# Mutating a minibinder against thymidylate kinase

The surface that the binder covered on thymidylate kinase from Streptococcus agalactiae serotype III was built mostly of helices and loops, with charged side chains scattered among aliphatic and aromatic ones. All structures and binding changes described here were computational predictions, not experimental observations.

Target sequence: MKKGLMISFEGPDGAGKTTVLEAVLPLLREKLSQDILTTREPGGVTISEEIRHIILDVKHTQMDKKTELLLYMAARRQHLVEKVLPALEEGKIVLMDRFIDSSVAYQGSGRGLDKSHIKWLNDYATDSHKPDLTLYFDVPSEVGLERIQKSVQREVNRLDLEQLDMHQRVRQGYLELADSEPNRIVTIDASQQLDEVIAETFSIILDRINQ

Starting binder, 66 residues: MRLLSPKGRERLKAYLRQLIENFRAKYGDDPSPEELEEFKDNFLDASEQFGIRPSEVAGDHPDLFA

Modelled complex:
């Protein structure tokens, strides 16, 4: 029985990762005989969706940043054991819109939580399961913020320096992860034209599946 | 833990409030379920990055986070 593969998509919103995921999905389905499951975090199963609601709920004015991190980890564990692992055992290809690397880059590098603790929590929550391939969609911070601001009224242009700094910290966190796990994490230049990003993504995924 | 300056934090809150107001202006009280979930996903991505919770910026629109 052919073993499934887990592929995660990472990067900031200005990088277009979700658009690329949606575009490569039909291409992969035409090429592959394996079923493909797409999913996202936090959420994907009932318990994890309820945890997502707790995180979003405006009534929770007192939520500590570590409580928030632990809720993300709880949602991750349940999603993995209920949906992702069974799909992998059935031989499916699982496309994840964010996974373990998001917590390290955003809450670690971005917000300054201790990365060694985040990595330990990821290992605990996932029983050390990692994606077989992680696609990091890299975009220079100025380009990424420019793309984001086109969808938002520009009355807040004076926030660009703080947004730029935060985006740069998250980006550096992802680049450091890619350097530390170069076989698992592949960086894609998301400043390319969209069709070039899609074609590169498709090629990398097919190469990994055919190994 | 890294913290934004108080002034920088208020600017990021204003950005998040603008996202909320833009969504309300576009869809009023009647977004589709898909539009609302997409908004929540996009908002969560931005708020997670900044460390700013929905309760801090929801204002008159707590229903968008229900």
């Amino acid at each position: 029985m052919k073993k499934g593969l887990m592929i995660s998509f990472e990067g900031p919103d200005g990088a277009g990762k979700t658009t690329v995921l949606e575009a490569v999905l039909p291409l992969l389905r035409e090429k592959l005989s394996q079923d493909i499951l797409t999913t996202r975090e936090p959420g994907g199963v009932t318990i994890s969706e309820e945890i997502r609601h707790i995180i979003l709920d405006v009534k929770h004015t007192q939520m500590d940043k570590k409580t928030e991190l632990l809720l993300y980890m709880a949602a991750r564990r349940q999603h993995l054991v209920e949906k992702v692992l069974p799909a992998l055992e059935e031989g499916k290809i699982v496309l994840m819109d964010r996974f373990i690397d998001s917590s390290v880059a955003y809450q670690g590098s971005g917000r300054g939580l201790d990365k060694s603790h985040i990595k330990w929590l990821n290992d605990y929550a996932t029983d050390s399961h990692k994606p077989d391939l992680t696609l990091y969609f890299d975009v220079p911070s100025e380009v990424g913020l420019e793309r984001i601001q086109k969808s938002v009224q520009r009355e807040v242009n004076r926030l660009d320096l703080e947004q730029l700094d935060m985006h740069q910290r998250v980006r550096q966190g992802y680049l450091e992860l890619a350097d530390s796990e170069p076989n698992r994490i592949v960086t894609i230049d998301a400043s390319q034209q969209l069709d070039e990003v899609i074609a590169e993504t498709f090629s990398i995924i097919l190469d990994r599946i055919n190994q | 833990m890294r913290l934004l300056s108080p002034k920088g934090r208020e600017r990021l809150k204003a950005y998040l409030r603008q996202l909320i107001e833009n969504f309300r202006a576009k869809y009023g009280d009647d977004p589709s379920p898909e539009e609302l979930e997409e908004f929540k996903d996009n908002f969560l991505d931005a708020s997670e990055q900044f460390g700013i919770r929905p309760s801090e910026v929801a204002g008159d629109h707590p229903d968008l986070f229900a």

The starting binder could not be placed reliably on the target. It served as the first running best, and each mutant was made from, and compared with, the running best of the time.

## 1. Y15F and L44A

Binder Tyr15 in helix 1 lost its hydroxyl, and Leu44 in helix 2 was trimmed to alanine; neither had assignable contacts. The mutant was predicted to bind worse. Its placement was also uncertain, leaving the loss unexplained.

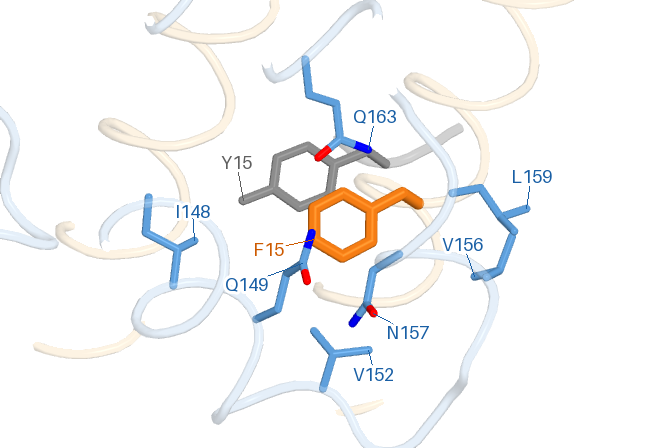
Y15F, with the old side chain gray, the new one orange, and target residues including Ile148, Val152 and Gln163 blue. In every panel, a dashed line is a polar contact in that particular model; some don't hold up in repeat predictions, and the text doesn't count them.

## 2. N22H and Q49S

Two binder amides with unknown partners were replaced, Asn22 in helix 1 by histidine and Gln49 in helix 2 by the shorter serine. Together the mutations were predicted to destabilize the complex. No dependable pose showed why.

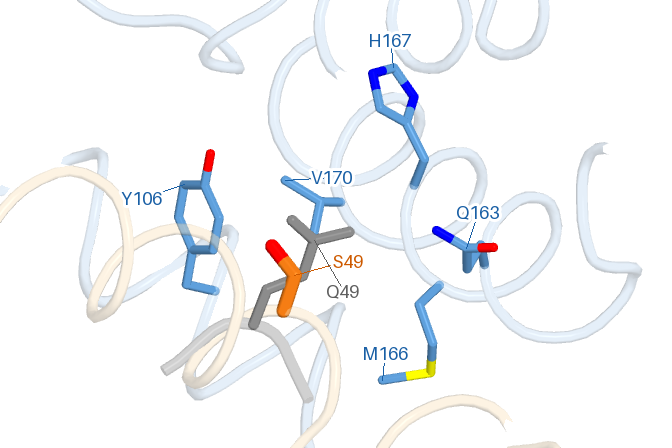
Q49S with target Tyr106, Gln163 and His167.

## 3. Y15L and R53F

Binder Tyr15 became leucine, and the loop residue Arg53 traded its charge for a phenyl ring; their original contacts were undefined. Predicted binding was about the same. The pose remained unresolved, and the running best stood.

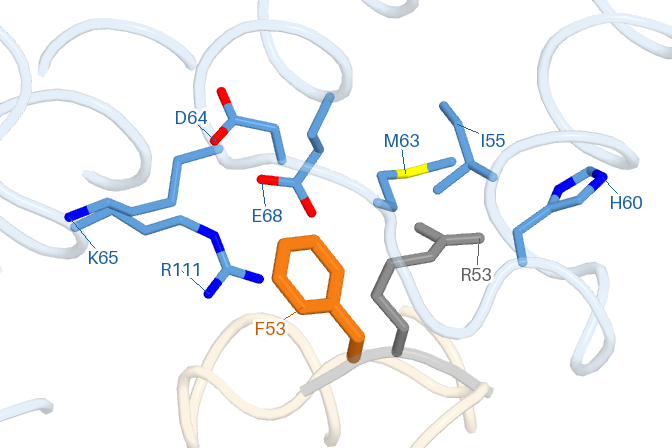
R53F with target Ile55, Met63 and Glu68.

## 4. Q18H

Histidine replaced Gln18, a residue of binder helix 1 with no established partner. The predicted stability of the complex was essentially unchanged. This exchange of polar side chains left the placement in doubt and was not kept.

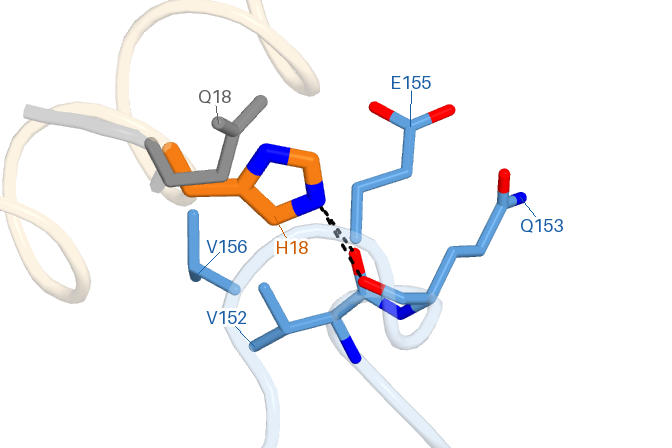
Q18H with target Val152, Gln153, Glu155 and Val156.

## 5. R2Y and D45E

The binder's loop residue Arg2 became tyrosine, and Asp45 in helix 2 grew by one methylene; what either had touched was unknown. Worse binding was predicted. Without a trustworthy pose, neither the lost charge nor the longer acid could be blamed.

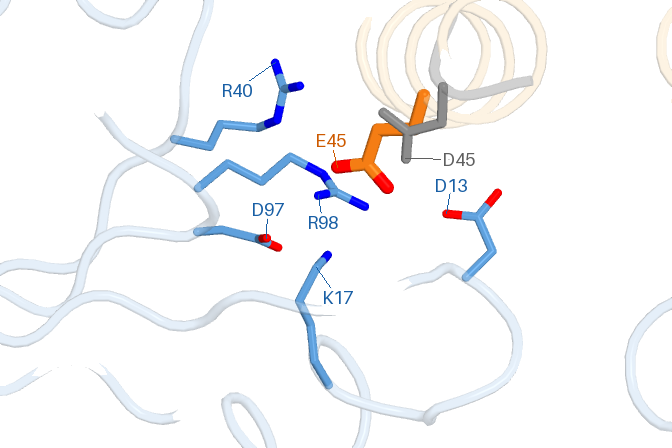
D45E with target Asp13, Lys17, Arg40 and Arg98.

## 6. M1Q

Polar glutamine replaced the binder's N-terminal Met1, whose contacts were undetermined. The mutation was predicted to destabilize the complex slightly. The binder still lacked a reliable position, so the cause was unclear.

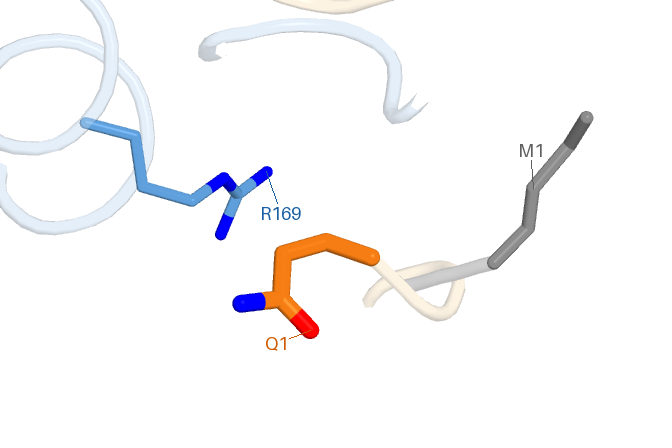
M1Q with target Arg169, the old binder overlaid on the new pose.

## 7. K40T and S55I

Binder Lys40 in helix 2 and Ser55 in a loop, neither with known partners, took the beta-branched side chains of threonine and isoleucine. This mutant was predicted to bind worse. Its geometry was too uncertain to suggest a reason.

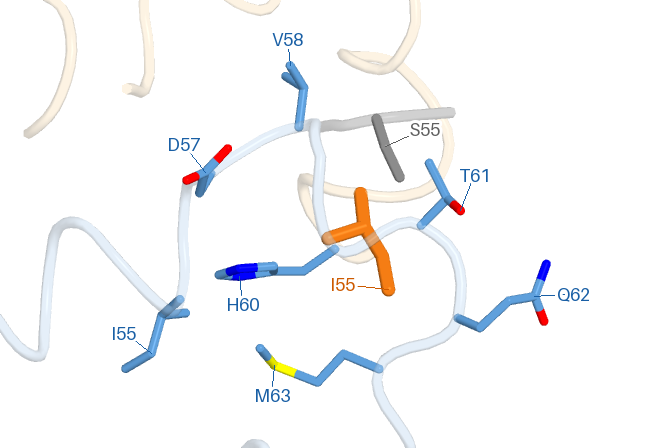
S55I with target Val58, His60 and Thr61.

## 8. R11K

Arg11 in binder helix 1, its contacts unresolved, became lysine, keeping the charge without the guanidinium group. The mutant was predicted to bind about as well as the running best. No clear pose emerged, and the starting sequence was retained.

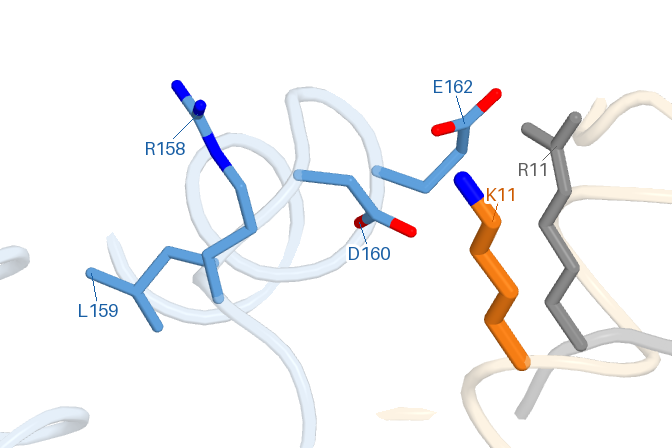
R11K with target Asp160 and Glu162.

## 9. E48Y and F65N

Binder Glu48 in helix 2 became tyrosine, and Phe65 in the C-terminal loop became asparagine; neither had defined contacts. The pair was predicted to destabilize the complex. Placement stayed doubtful, and the effects of adding one ring and removing another could not be separated.

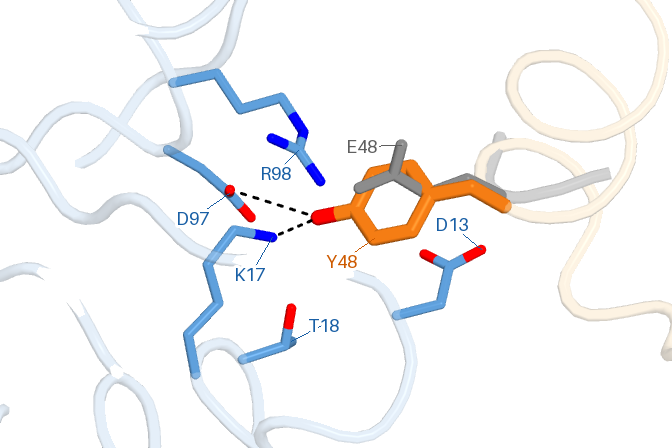
E48Y with target Asp13, Lys17 and Arg98, the old binder overlaid on the new pose.

## 10. E48M

Binder Glu48, still without assignable partners, became methionine. The mutation was predicted to stabilize the complex, and this mutant became the running best.

The binder now took a defined pose, with Met48 lying against target Tyr72, Arg98 and Tyr106. A flexible, nonpolar thioether probably suited these rings and the arginine's stem better than a carboxylate, which is costly to strip of water. Tyrosine had also removed the charge in mutant 9, but it may have been too bulky, or F65N may have hidden a benefit.

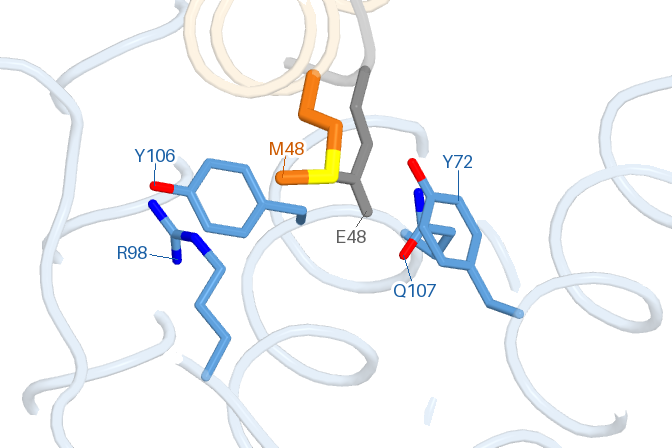
E48M with target Tyr72, Arg98 and Tyr106.

## 11. L19I and G59E

Binder Leu19 in helix 1, which grazed target Val152, became isoleucine, while the binder's loop residue Gly59, which grazed target Val58, became glutamate. The mutant was predicted to bind better, and both mutations were carried forward.

Ile19 had no persistent target contact, and Glu59 only brushed Val58. Elsewhere, binder Leu12 settled against target Glu162, while binder Lys40 and Phe50 lost their packing against target Arg52 and Leu145, respectively. A small shift may have eased repulsion between Lys40 and Arg52, but the mutated residues' own contacts did not explain the gain, and neither could be credited alone.

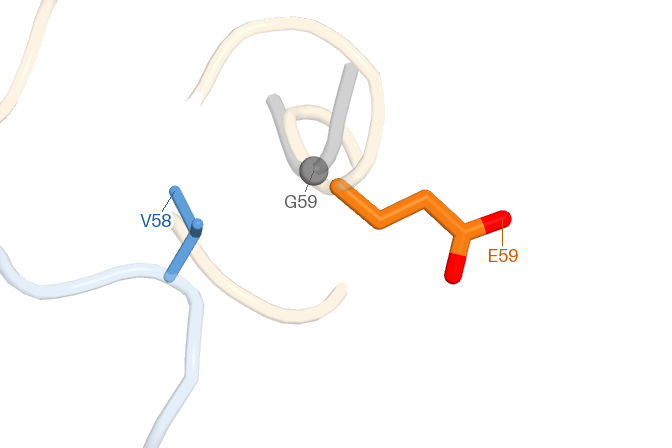
G59E with target Val58.

## 12. R53H and F65V

The binder's loop residues Arg53 and Phe65 became histidine and valine. Arg53 had formed a salt bridge with target Glu68, hydrogen-bonded to the backbone of target Ile55 and His60, and rested on target Met63. Phe65 had covered target Leu56 and Val58, its backbone hydrogen-bonding to target His53.

The mutant was predicted to bind far worse and was dropped. It no longer had a reliable pose. Histidine, shorter and mostly neutral, probably could not reproduce the arginine's polar network, and valine offered less hydrophobic surface, though either mutation might have dominated. Replacing Arg53 in mutant 3 had carried no net cost, perhaps because there was then no settled interface to lose.

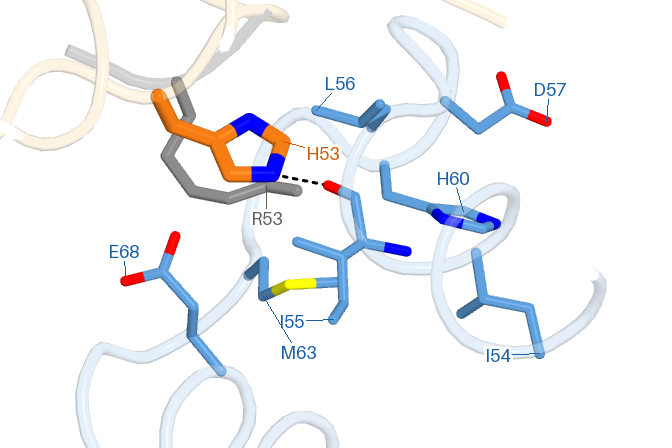
R53H with target Ile55, His60, Met63 and Glu68.

## 13. A66N

Asparagine replaced the binder's C-terminal Ala66, which had only skimmed target His53. The mutation was predicted to destabilize the complex and was not kept.

Asn66 made glancing contact with target His53 and Asp57. Binder Ser5 gained a hydrogen bond to target Glu162, binder Tyr15 met target Val152, and binder Glu37 formed a salt bridge with target Arg40. However, binder Leu12, Met48 and Gln49 lost their packing against target Glu162, Tyr72 and His167, respectively. These distant losses may have outweighed the gains.

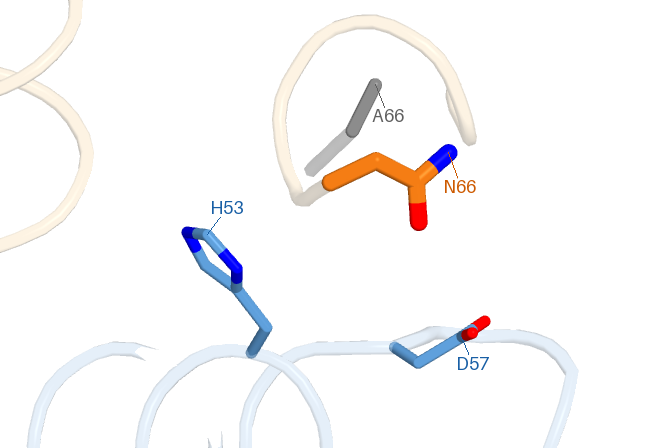
A66N with target His53 and Asp57.

## 14. L4Q

Glutamine replaced Leu4 in the binder's N-terminal loop, where the leucine had lain against target Glu162 and Met166. Better binding was predicted, and the mutation was kept.

Gln4 merely brushed target Arg169, and the backbone of binder Arg2 lost its hydrogen bond to that residue. Meanwhile, binder Gln18 gained packing against target Val152, and binder Phe50 returned to target Leu145. Loosening the loop plausibly let the helices seat more closely.

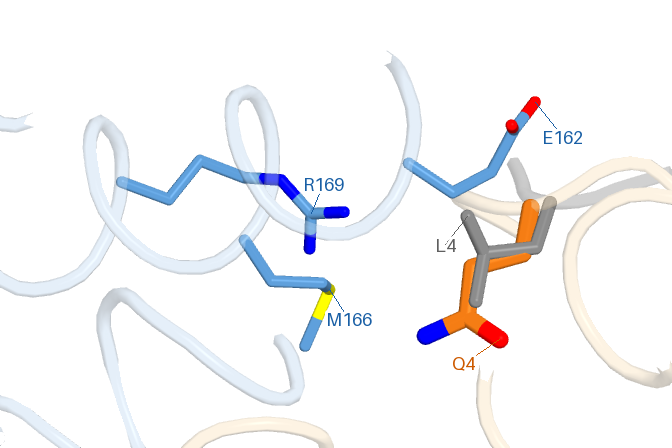
L4Q with target Glu162, Met166 and Arg169.

## The final design

Mutant 14 was the best overall, carrying L4Q, L19I, E48M and G59E. It was predicted to bind far better than the starting binder, with moderate confidence in the modelled interface.

Final sequence: MRLQSPKGRERLKAYLRQIIENFRAKYGDDPSPEELEEFKDNFLDASMQFGIRPSEVAEDHPDLFA

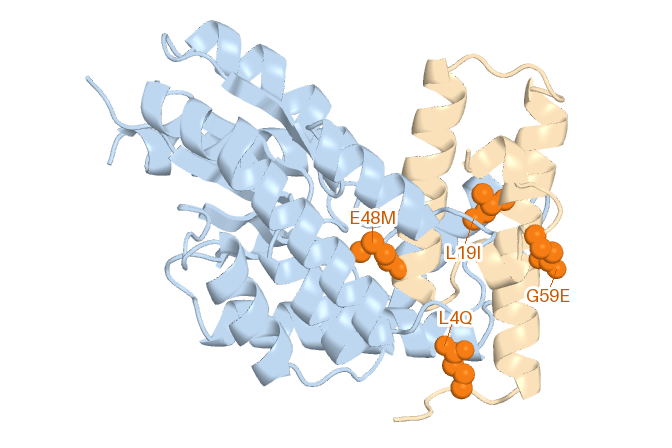
The final complex, with the target pale blue, the binder pale orange and side chains that differ from the start as orange spheres.

## What this target wants from a binder

The predictions most clearly favored a flexible, nonpolar methionine at binder position 48, against target Tyr72 and Tyr106. They also favored keeping a long, positive side chain at 53, reaching target Glu68 and the Ile55 backbone, together with an aromatic ring at 65 over target Leu56 and Val58. At position 4, polar glutamine was preferred to leucine despite touching less.

Other preferences were inferred mainly from the final pose. Binder Arg11 supplied positive charge to target Asp160 and Glu162, while the binder acids Glu37, Asp41 and Asp45 paired among target Arg40, Arg52 and Arg98. Hydrophobic cover came from binder Tyr15 and Ile19 on target Val152, binder Leu44 on target Pro42 and Leu56, and binder Phe50 on target Leu145 and Met166.

The predictions argued against shortening binder residues 53 and 65 together, placing asparagine at 66, and giving up packing around Met48 for contacts elsewhere.